Researcher: This site on a DUF995 domain-containing protein from Oceanospirillales mixes aromatic rings with charged side chains and open backbone groups. How does a nanobody cover the rings while satisfying their polar neighbours?

Target: MKRLATLLAAAMLASIAGCQVKPDSGLLNSAELQHLFSNKTVESYNLINGSTSFTYYAEDGHVIQHRYWEKRVGRWSIADDKICLSMSGKKESCRTMQYEGGKYYKYRESSQGEQEKIIRYRQFLVGNQL

Starting nanobody: ELQLVESGGGLVQAGGSLTVSCAASGDSFSNYDFGWSRQAPGKERELVAEIKFDGSTNYADTVKGRFTISRDNAKNTLYLQMNSLKPEDTAMYYCAAALRVRYRYDQHWGQGTQVTVSG

Predicted complex (target, then binder):
Amino acid sequence: MKRLATLLAAAMLASIAGCQVKPDSGLLNSAELQHLFSNKTVESYNLINGSTSFTYYAEDGHVIQHRYWEKRVGRWSIADDKICLSMSGKKESCRTMQYEGGKYYKYRESSQGEQEKIIRYRQFLVGNQL
Amino acid sequence: ELQLVESGGGLVQAGGSLTVSCAASGDSFSNYDFGWSRQAPGKERELVAEIKFDGSTNYADTVKGRFTISRDNAKNTLYLQMNSLKPEDTAMYYCAAALRVRYRYDQHWGQGTQVTVSG
Repeated sequence: MKRLATLLAAAMLASIAGCQVKPDSGLLNSAELQHLFSNKTVESYNLINGSTSFTYYAEDGHVIQHRYWEKRVGRWSIADDKICLSMSGKKESCRTMQYEGGKYYKYRESSQGEQEKIIRYRQFLVGNQL
Repeated sequence: ELQLVESGGGLVQAGGSLTVSCAASGDSFSNYDFGWSRQAPGKERELVAEIKFDGSTNYADTVKGRFTISRDNAKNTLYLQMNSLKPEDTAMYYCAAALRVRYRYDQHWGQGTQVTVSG
């Protein structure tokens, strides 16, 4: 038990010291998601319908979204390595995100169980820019 | 500031046709994306058709082939031609506009025009 823990720690340190892997992709964890979205105005491109939206994610958990002629308000939170949104009058949705090839993507699970990119994020701007 | 006023609503028989119009006053009509939305009693507002500043269009599946959105930038007017009307098309019809300004939309709505399809 202690020998395995020591070997794992050494292997992890050796991997870090190697500097061989530049992460081109990976799931974002809760801390990364919180840092990325909190107090940001976020430009999102919807890959399904080609629309652009601008959403402010406030530190207190409220959101304001501009999507063409629609203004939506609601709440956001981070739970279990997912970003969750609850717009007024809508059921809460929680989605994973991945960093891939220099860009951030939001995913949903398709009806066939496959992970489908639904949003490409273009910018994360500090503060409320709306 | 852009202001939008709809007109042309009314009572029409099922299978008939109707054109609703949206007159815009103010600057920069040609730079806006426009859309028609509708709301029936007790239902949520739904997008019917949109036309972007470059003239490209998109339609809800429920109206494809029956409805046509168009814009006349010289007259600052948006149109929705509605053919083969059904009782289910009965709703208040709203025009809407959006212009991207840096990291937000400048957004405008009209007050609506009623379309009632009977029979």

Modeller: The structures here are computed, so every effect on binding is a prediction, not a measurement. Initially, binder Leu47, Glu50, Ala96, Ala98, Gln107 and Trp109 surround target Trp69. The binder's CDR3 loop also covers target Phe54, and its Arg100 forms a salt bridge with target Glu43.

Researcher: The first trial is D33A/Y103R/Y105N. Binder Asp33 grazes target Tyr68 and Trp69, Tyr103 rests on target Phe54 and Leu125, and Tyr105 lies against target Thr52, Phe54 and His66 through Tyr68.

Modeller: Predicted affinity falls sharply, and no reliable pose emerges. Losing both tyrosine rings may strip away important packing, though the changes cannot be separated.

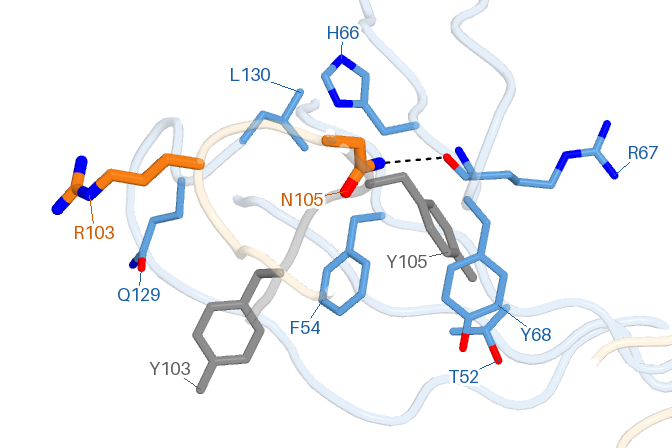
Y105N and Y103R near target Thr52, Phe54 and His66, with old side chains gray, new ones orange and target residues blue. Throughout, dashed lines are the polar contacts of just the one model drawn; a bond that most other predictions lack is treated as absent in the text.

Researcher: What about Y103V alone, replacing the ring on target Phe54 and Leu125?

Modeller: Predicted affinity rises, making this the current lead. Valine keeps those partners and adds target Thr41 and Gln129. A compact, branched hydrophobe apparently fits this patch well.

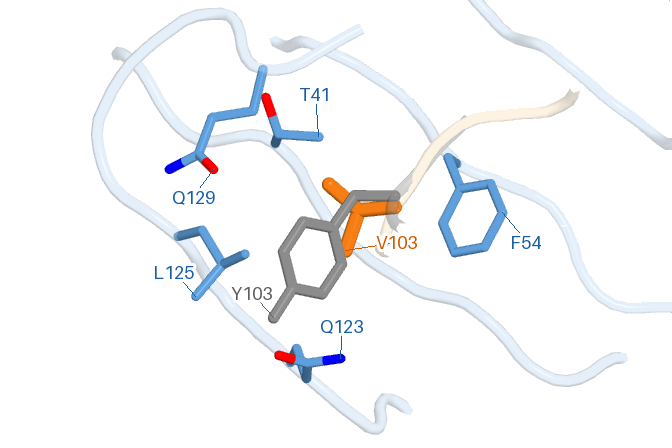
Y103V beside target Thr41, Phe54, Leu125 and Gln129.

Researcher: V103Y/R104G/Q107D reverses that change. It also replaces binder Arg104, which touches target Leu130, and Gln107, which hydrogen-bonds to the target backbone at Tyr68 and Glu70.

Modeller: There is a large fall in predicted affinity. Tyr103 contacts target Leu125 and Gln129, Gly104 loses target Leu130, and Asp107 trades the backbone bonds for a salt bridge with target Lys71. Binder Trp109 also loses its bond to target Trp69. New bonds to target Asn49 seem insufficient compensation.

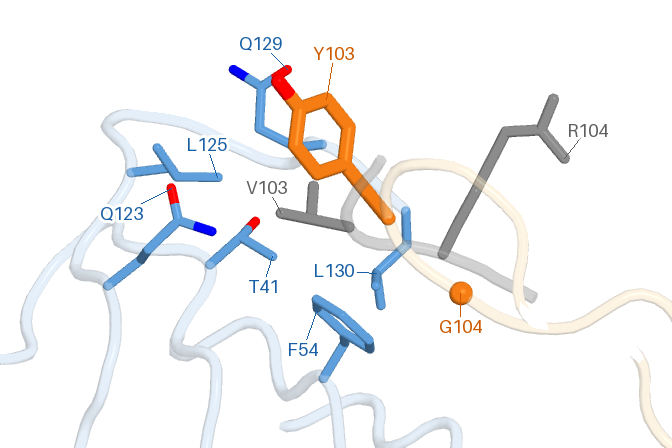
V103Y and R104G with target Phe54, Leu125, Gln129 and Leu130.

Researcher: How does R102Y/V103F/R104F fare? Binder Arg102 hydrogen-bonds to target Gln129, next to the packing of binder Val103 and Arg104.

Modeller: Predicted affinity falls steeply, with no dependable placement of the nanobody. Consecutive rings may crowd the loop, and both arginine charges are gone.

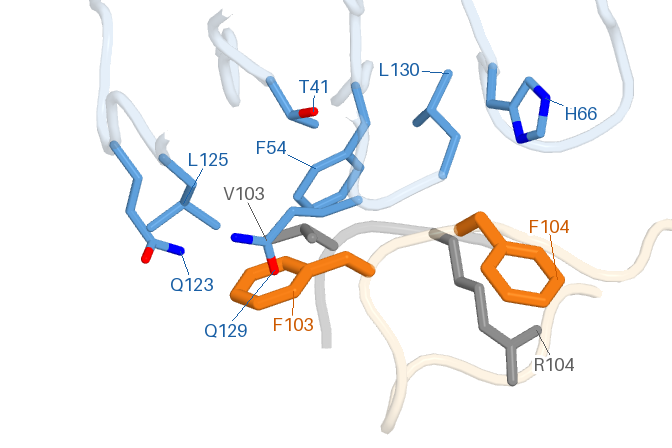
V103F and R104F near target Phe54, Leu125 and Leu130.

Researcher: In G35L/A98V/R104S, binder Gly35 starts out brushing target Trp69, Ala98 against target Tyr68 and Trp69, and Arg104 on target Leu130.

Modeller: This brings a large fall in predicted affinity. The nanobody sits differently: Leu35 grazes target Asn49, while Val98 and Ser104 have no consistent partner. Extra bulk near target Trp69 could be displacing it.

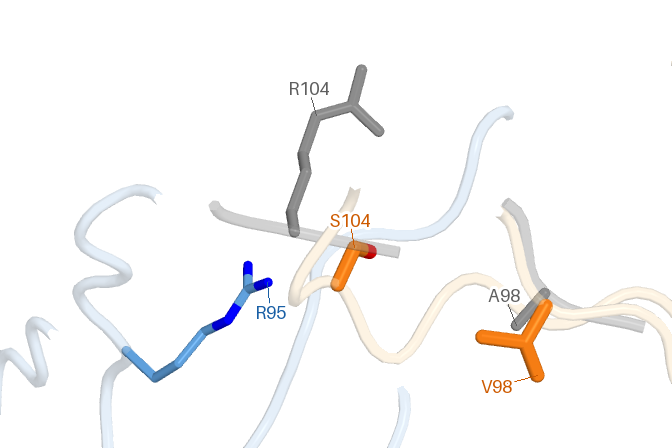
R104S and A98V with target Arg95, the old binder overlaid on the new pose.

Researcher: And R102Q, which changes only the partner of target Gln129?

Modeller: Predicted affinity falls a long way. Gln102 lacks that hydrogen bond and only skims target Phe54. Binder Arg104 also leaves target Leu130, and binder Lys52 leaves target Tyr68. Arginine's reach or charge may help position the loop.

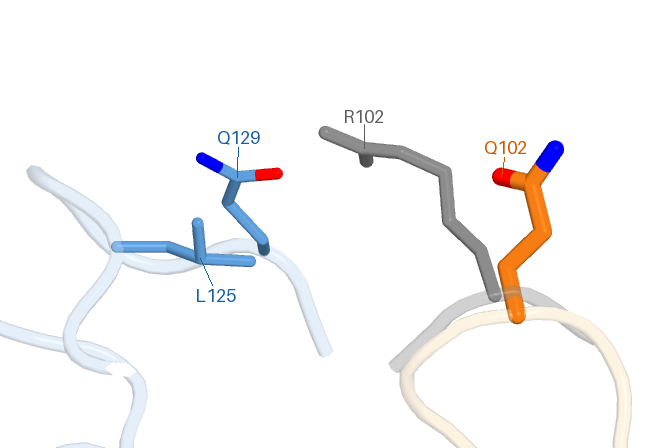
R102Q beside target Leu125 and Gln129.

Researcher: G35S/N58H/A97H alters marginal contacts: binder Gly35 and Ala97 with target Trp69, and Asn58 with target Asn49.

Modeller: The fall in predicted affinity is large, and the pose is uncertain. Such faint contacts do not explain it, although larger side chains might disturb the nanobody's own packing.

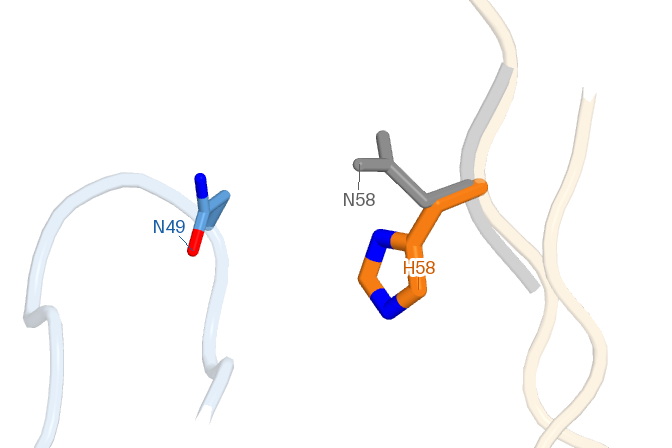
N58H near target Asn49, with the variant overlaid on the earlier pose.

Researcher: What does R104W do, replacing the arginine against target Leu130?

Modeller: Predicted affinity falls heavily, leaving no trustworthy pose. Arginine offers a slender, flexible chain with a charged tip, which a rigid indole probably cannot mimic here.

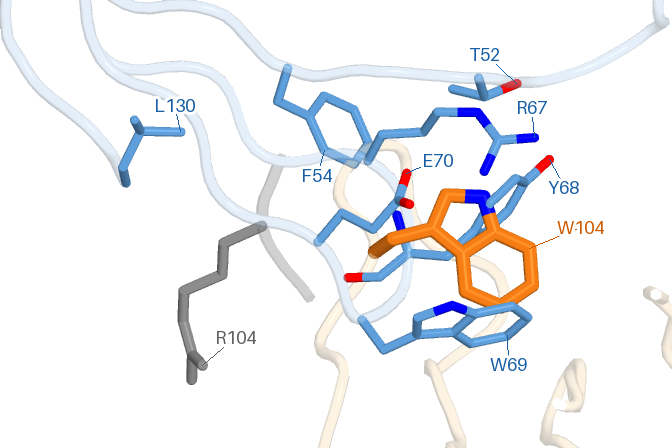
R104W overlaid on the earlier pose, with target Phe54, Tyr68 and Leu130.

Researcher: Next is F34M/K52Y/A96R. Binder Phe34 hardly reaches target Trp69, Ala96 sits against it, and binder Lys52 leans on target Tyr68.

Modeller: Predicted affinity falls far below the current lead's, without a convincing complex. Arginine may overfill the space beside target Trp69, but this trial does not isolate it.

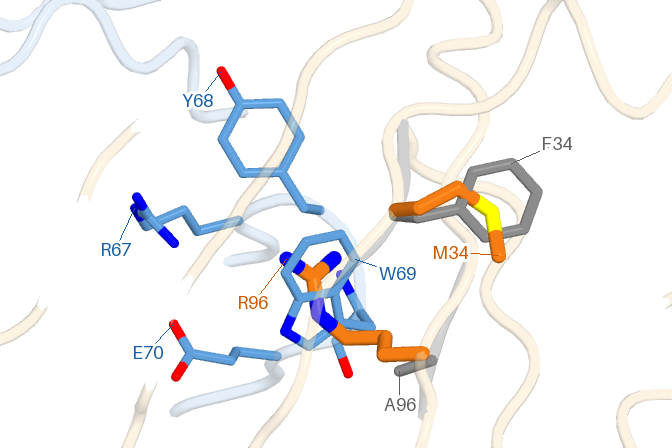
A96R and F34M overlaid on the earlier pose, near target Tyr68 and Trp69.

Researcher: E50Q/K52S/R100F removes charges. Binder Glu50 pairs with target Arg67, Lys52 touches target Tyr68, and Arg100 pairs with target Glu43.

Modeller: A steep fall in predicted affinity follows, and the pose is unresolved. Neutral replacements cannot keep the salt bridges, which plausibly contributes.

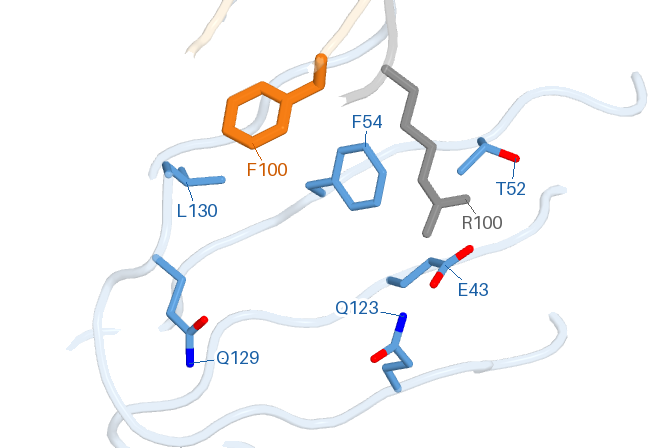
R100F overlaid on the earlier pose, near target Glu43 and Phe54.

Researcher: G35W/R100I/V103M replaces the glycine beside target Trp69, the arginine paired with target Glu43, and the valine on target Phe54 and Leu125.

Modeller: Predicted affinity falls greatly, and no arrangement is well supported. Tryptophan may need too much room, while isoleucine offers the target's carboxylate no partner.

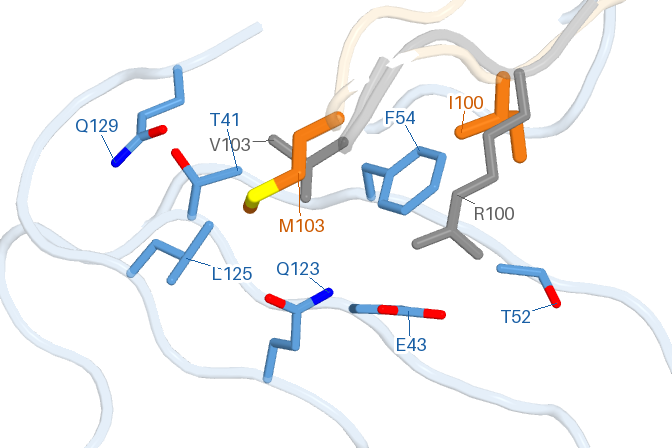
V103M and R100I overlaid on the earlier pose, with target Glu43, Phe54 and Leu125.

Researcher: Consider F34R/R102E/Y105I. Binder Phe34 grazes target Trp69, Arg102 bonds to target Gln129, and Tyr105 bonds to target Thr52's backbone while covering the surface around target His66.

Modeller: Predicted affinity falls sharply, with no credible pose. Isoleucine lacks tyrosine's ring and hydroxyl, glutamate reverses a charge, and Arg34 may bury a charge inside the nanobody. Any could be responsible.

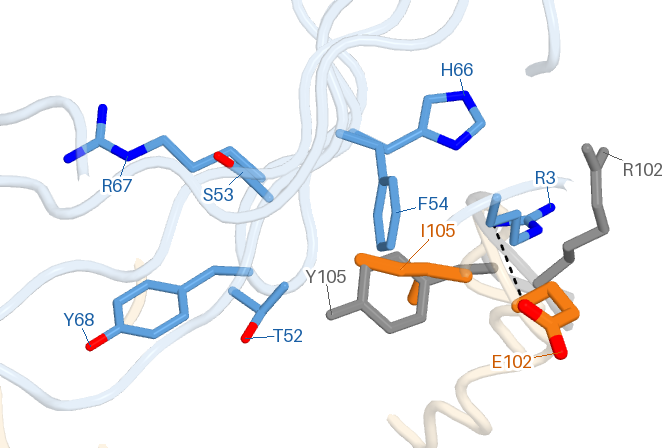
Y105I and R102E with target Thr52, Phe54, His66 and Tyr68.

Researcher: Q107N shortens the side chain that bonds to the target backbone at Tyr68 and Glu70. What happens?

Modeller: Predicted affinity falls. Asn107 keeps the bond to target Tyr68 but loses the one to Glu70. Binder Asp33 and Glu50 gain contacts with target Tyr68, while binder Leu47 and Glu50 come off target Trp69. The shorter reach seems to shift the fit around this loop.

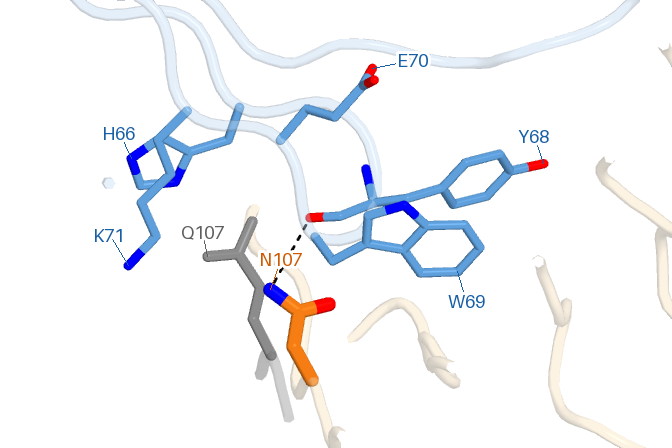
Q107N beside target Tyr68, Trp69, Glu70 and Lys71.

Researcher: For D33M/A98Q/V103M, binder Asp33 starts against target Tyr68, Ala98 against target Tyr68 and Trp69, and Val103 on the target's Phe54 patch.

Modeller: The result is a large fall in predicted affinity, with no reliable contacts to inspect. Longer side chains may be hard to accommodate. The Y103V design remains the current lead.

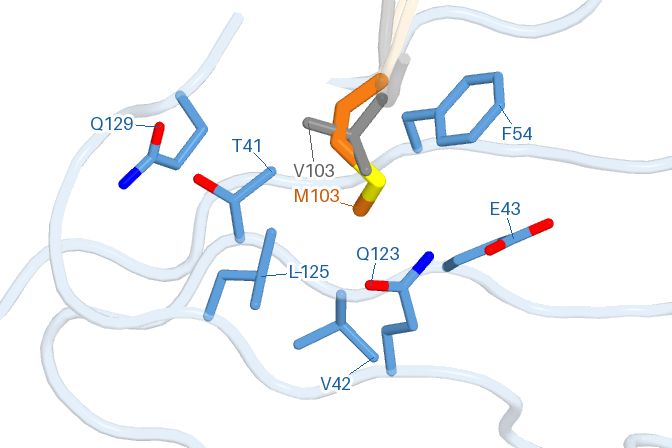
V103M near target Thr41, Phe54 and Leu125.

Researcher: And F34L/A98N/V103Y? Binder Phe34 brushes target Trp69, Ala98 meets target Tyr68 and Trp69, and Val103 touches target Thr41, Phe54, Leu125 and Gln129.

Modeller: Predicted affinity rises, and this becomes the current lead. Leu34 still only grazes target Trp69, while Asn98 rests against that ring and hydrogen-bonds to target Tyr68's backbone. Tyr103 covers target Phe54, Gln123 and Leu125.

Elsewhere, binder Asp33 and Glu50 gain hydrogen bonds to target Tyr68 and Trp69 respectively, and binder Glu44 pairs with target Lys90. The salt bridge to target Arg67 and some packing against target Tyr68 disappear. Asn98's new bond is a plausible contributor, but no variant isolates it.

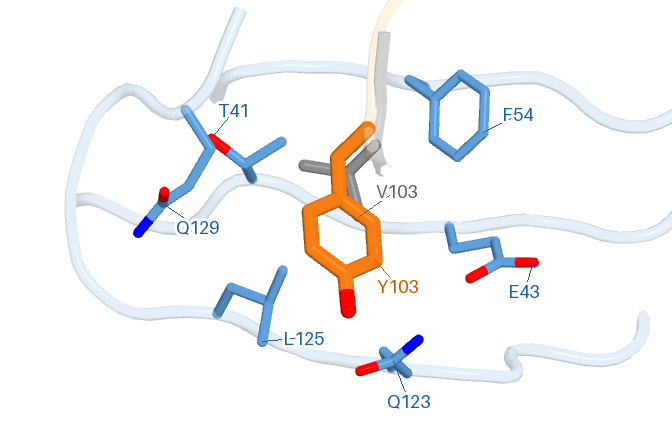
V103Y with target Phe54, Gln123 and Leu125.

Researcher: Which design is best overall?

Modeller: That one, with predicted affinity far above the start's. Since binder position 103 returns to tyrosine, its net changes are F34L/A98N.

Final nanobody: ELQLVESGGGLVQAGGSLTVSCAASGDSFSNYDLGWSRQAPGKERELVAEIKFDGSTNYADTVKGRFTISRDNAKNTLYLQMNSLKPEDTAMYYCAANLRVRYRYDQHWGQGTQVTVSG

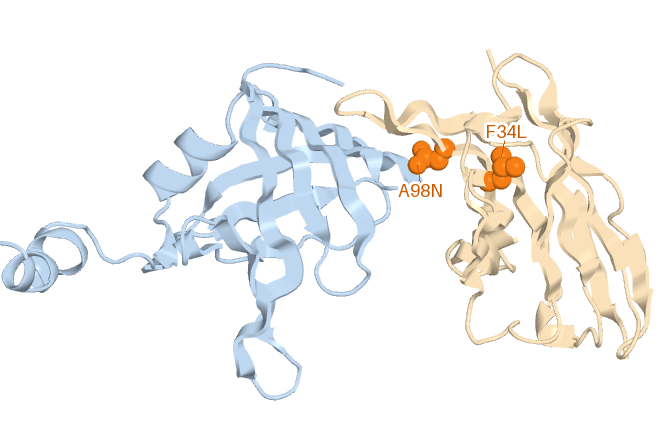
The whole final complex, target pale blue and binder pale orange, with the F34L/A98N side chains as orange spheres.

Researcher: So what does this target want from a binder?

Modeller: The predictions favor a close enclosure of target Trp69 by binder Leu47, Glu50, Ala96, Asn98 and Trp109. They also favor polar groups of suitable length around target Tyr68: binder Asp33 bonds to it, and the amides of Asn98 and Gln107 reach its backbone.

Around target Phe54, they favor binder Tyr105 for packing and hydrogen bonding, and Arg100 to pair with target Glu43. Binder position 103 takes valine or tyrosine, with valine ahead in the only direct comparison. Arginine is preferred at binder positions 102 and 104, where the single replacements tried lower predicted affinity sharply.

The predictions argue against shortening binder Gln107. They also discourage bulk at binder positions 35 and 96, and removing Arg100 or Tyr105, though that evidence comes only from combined changes.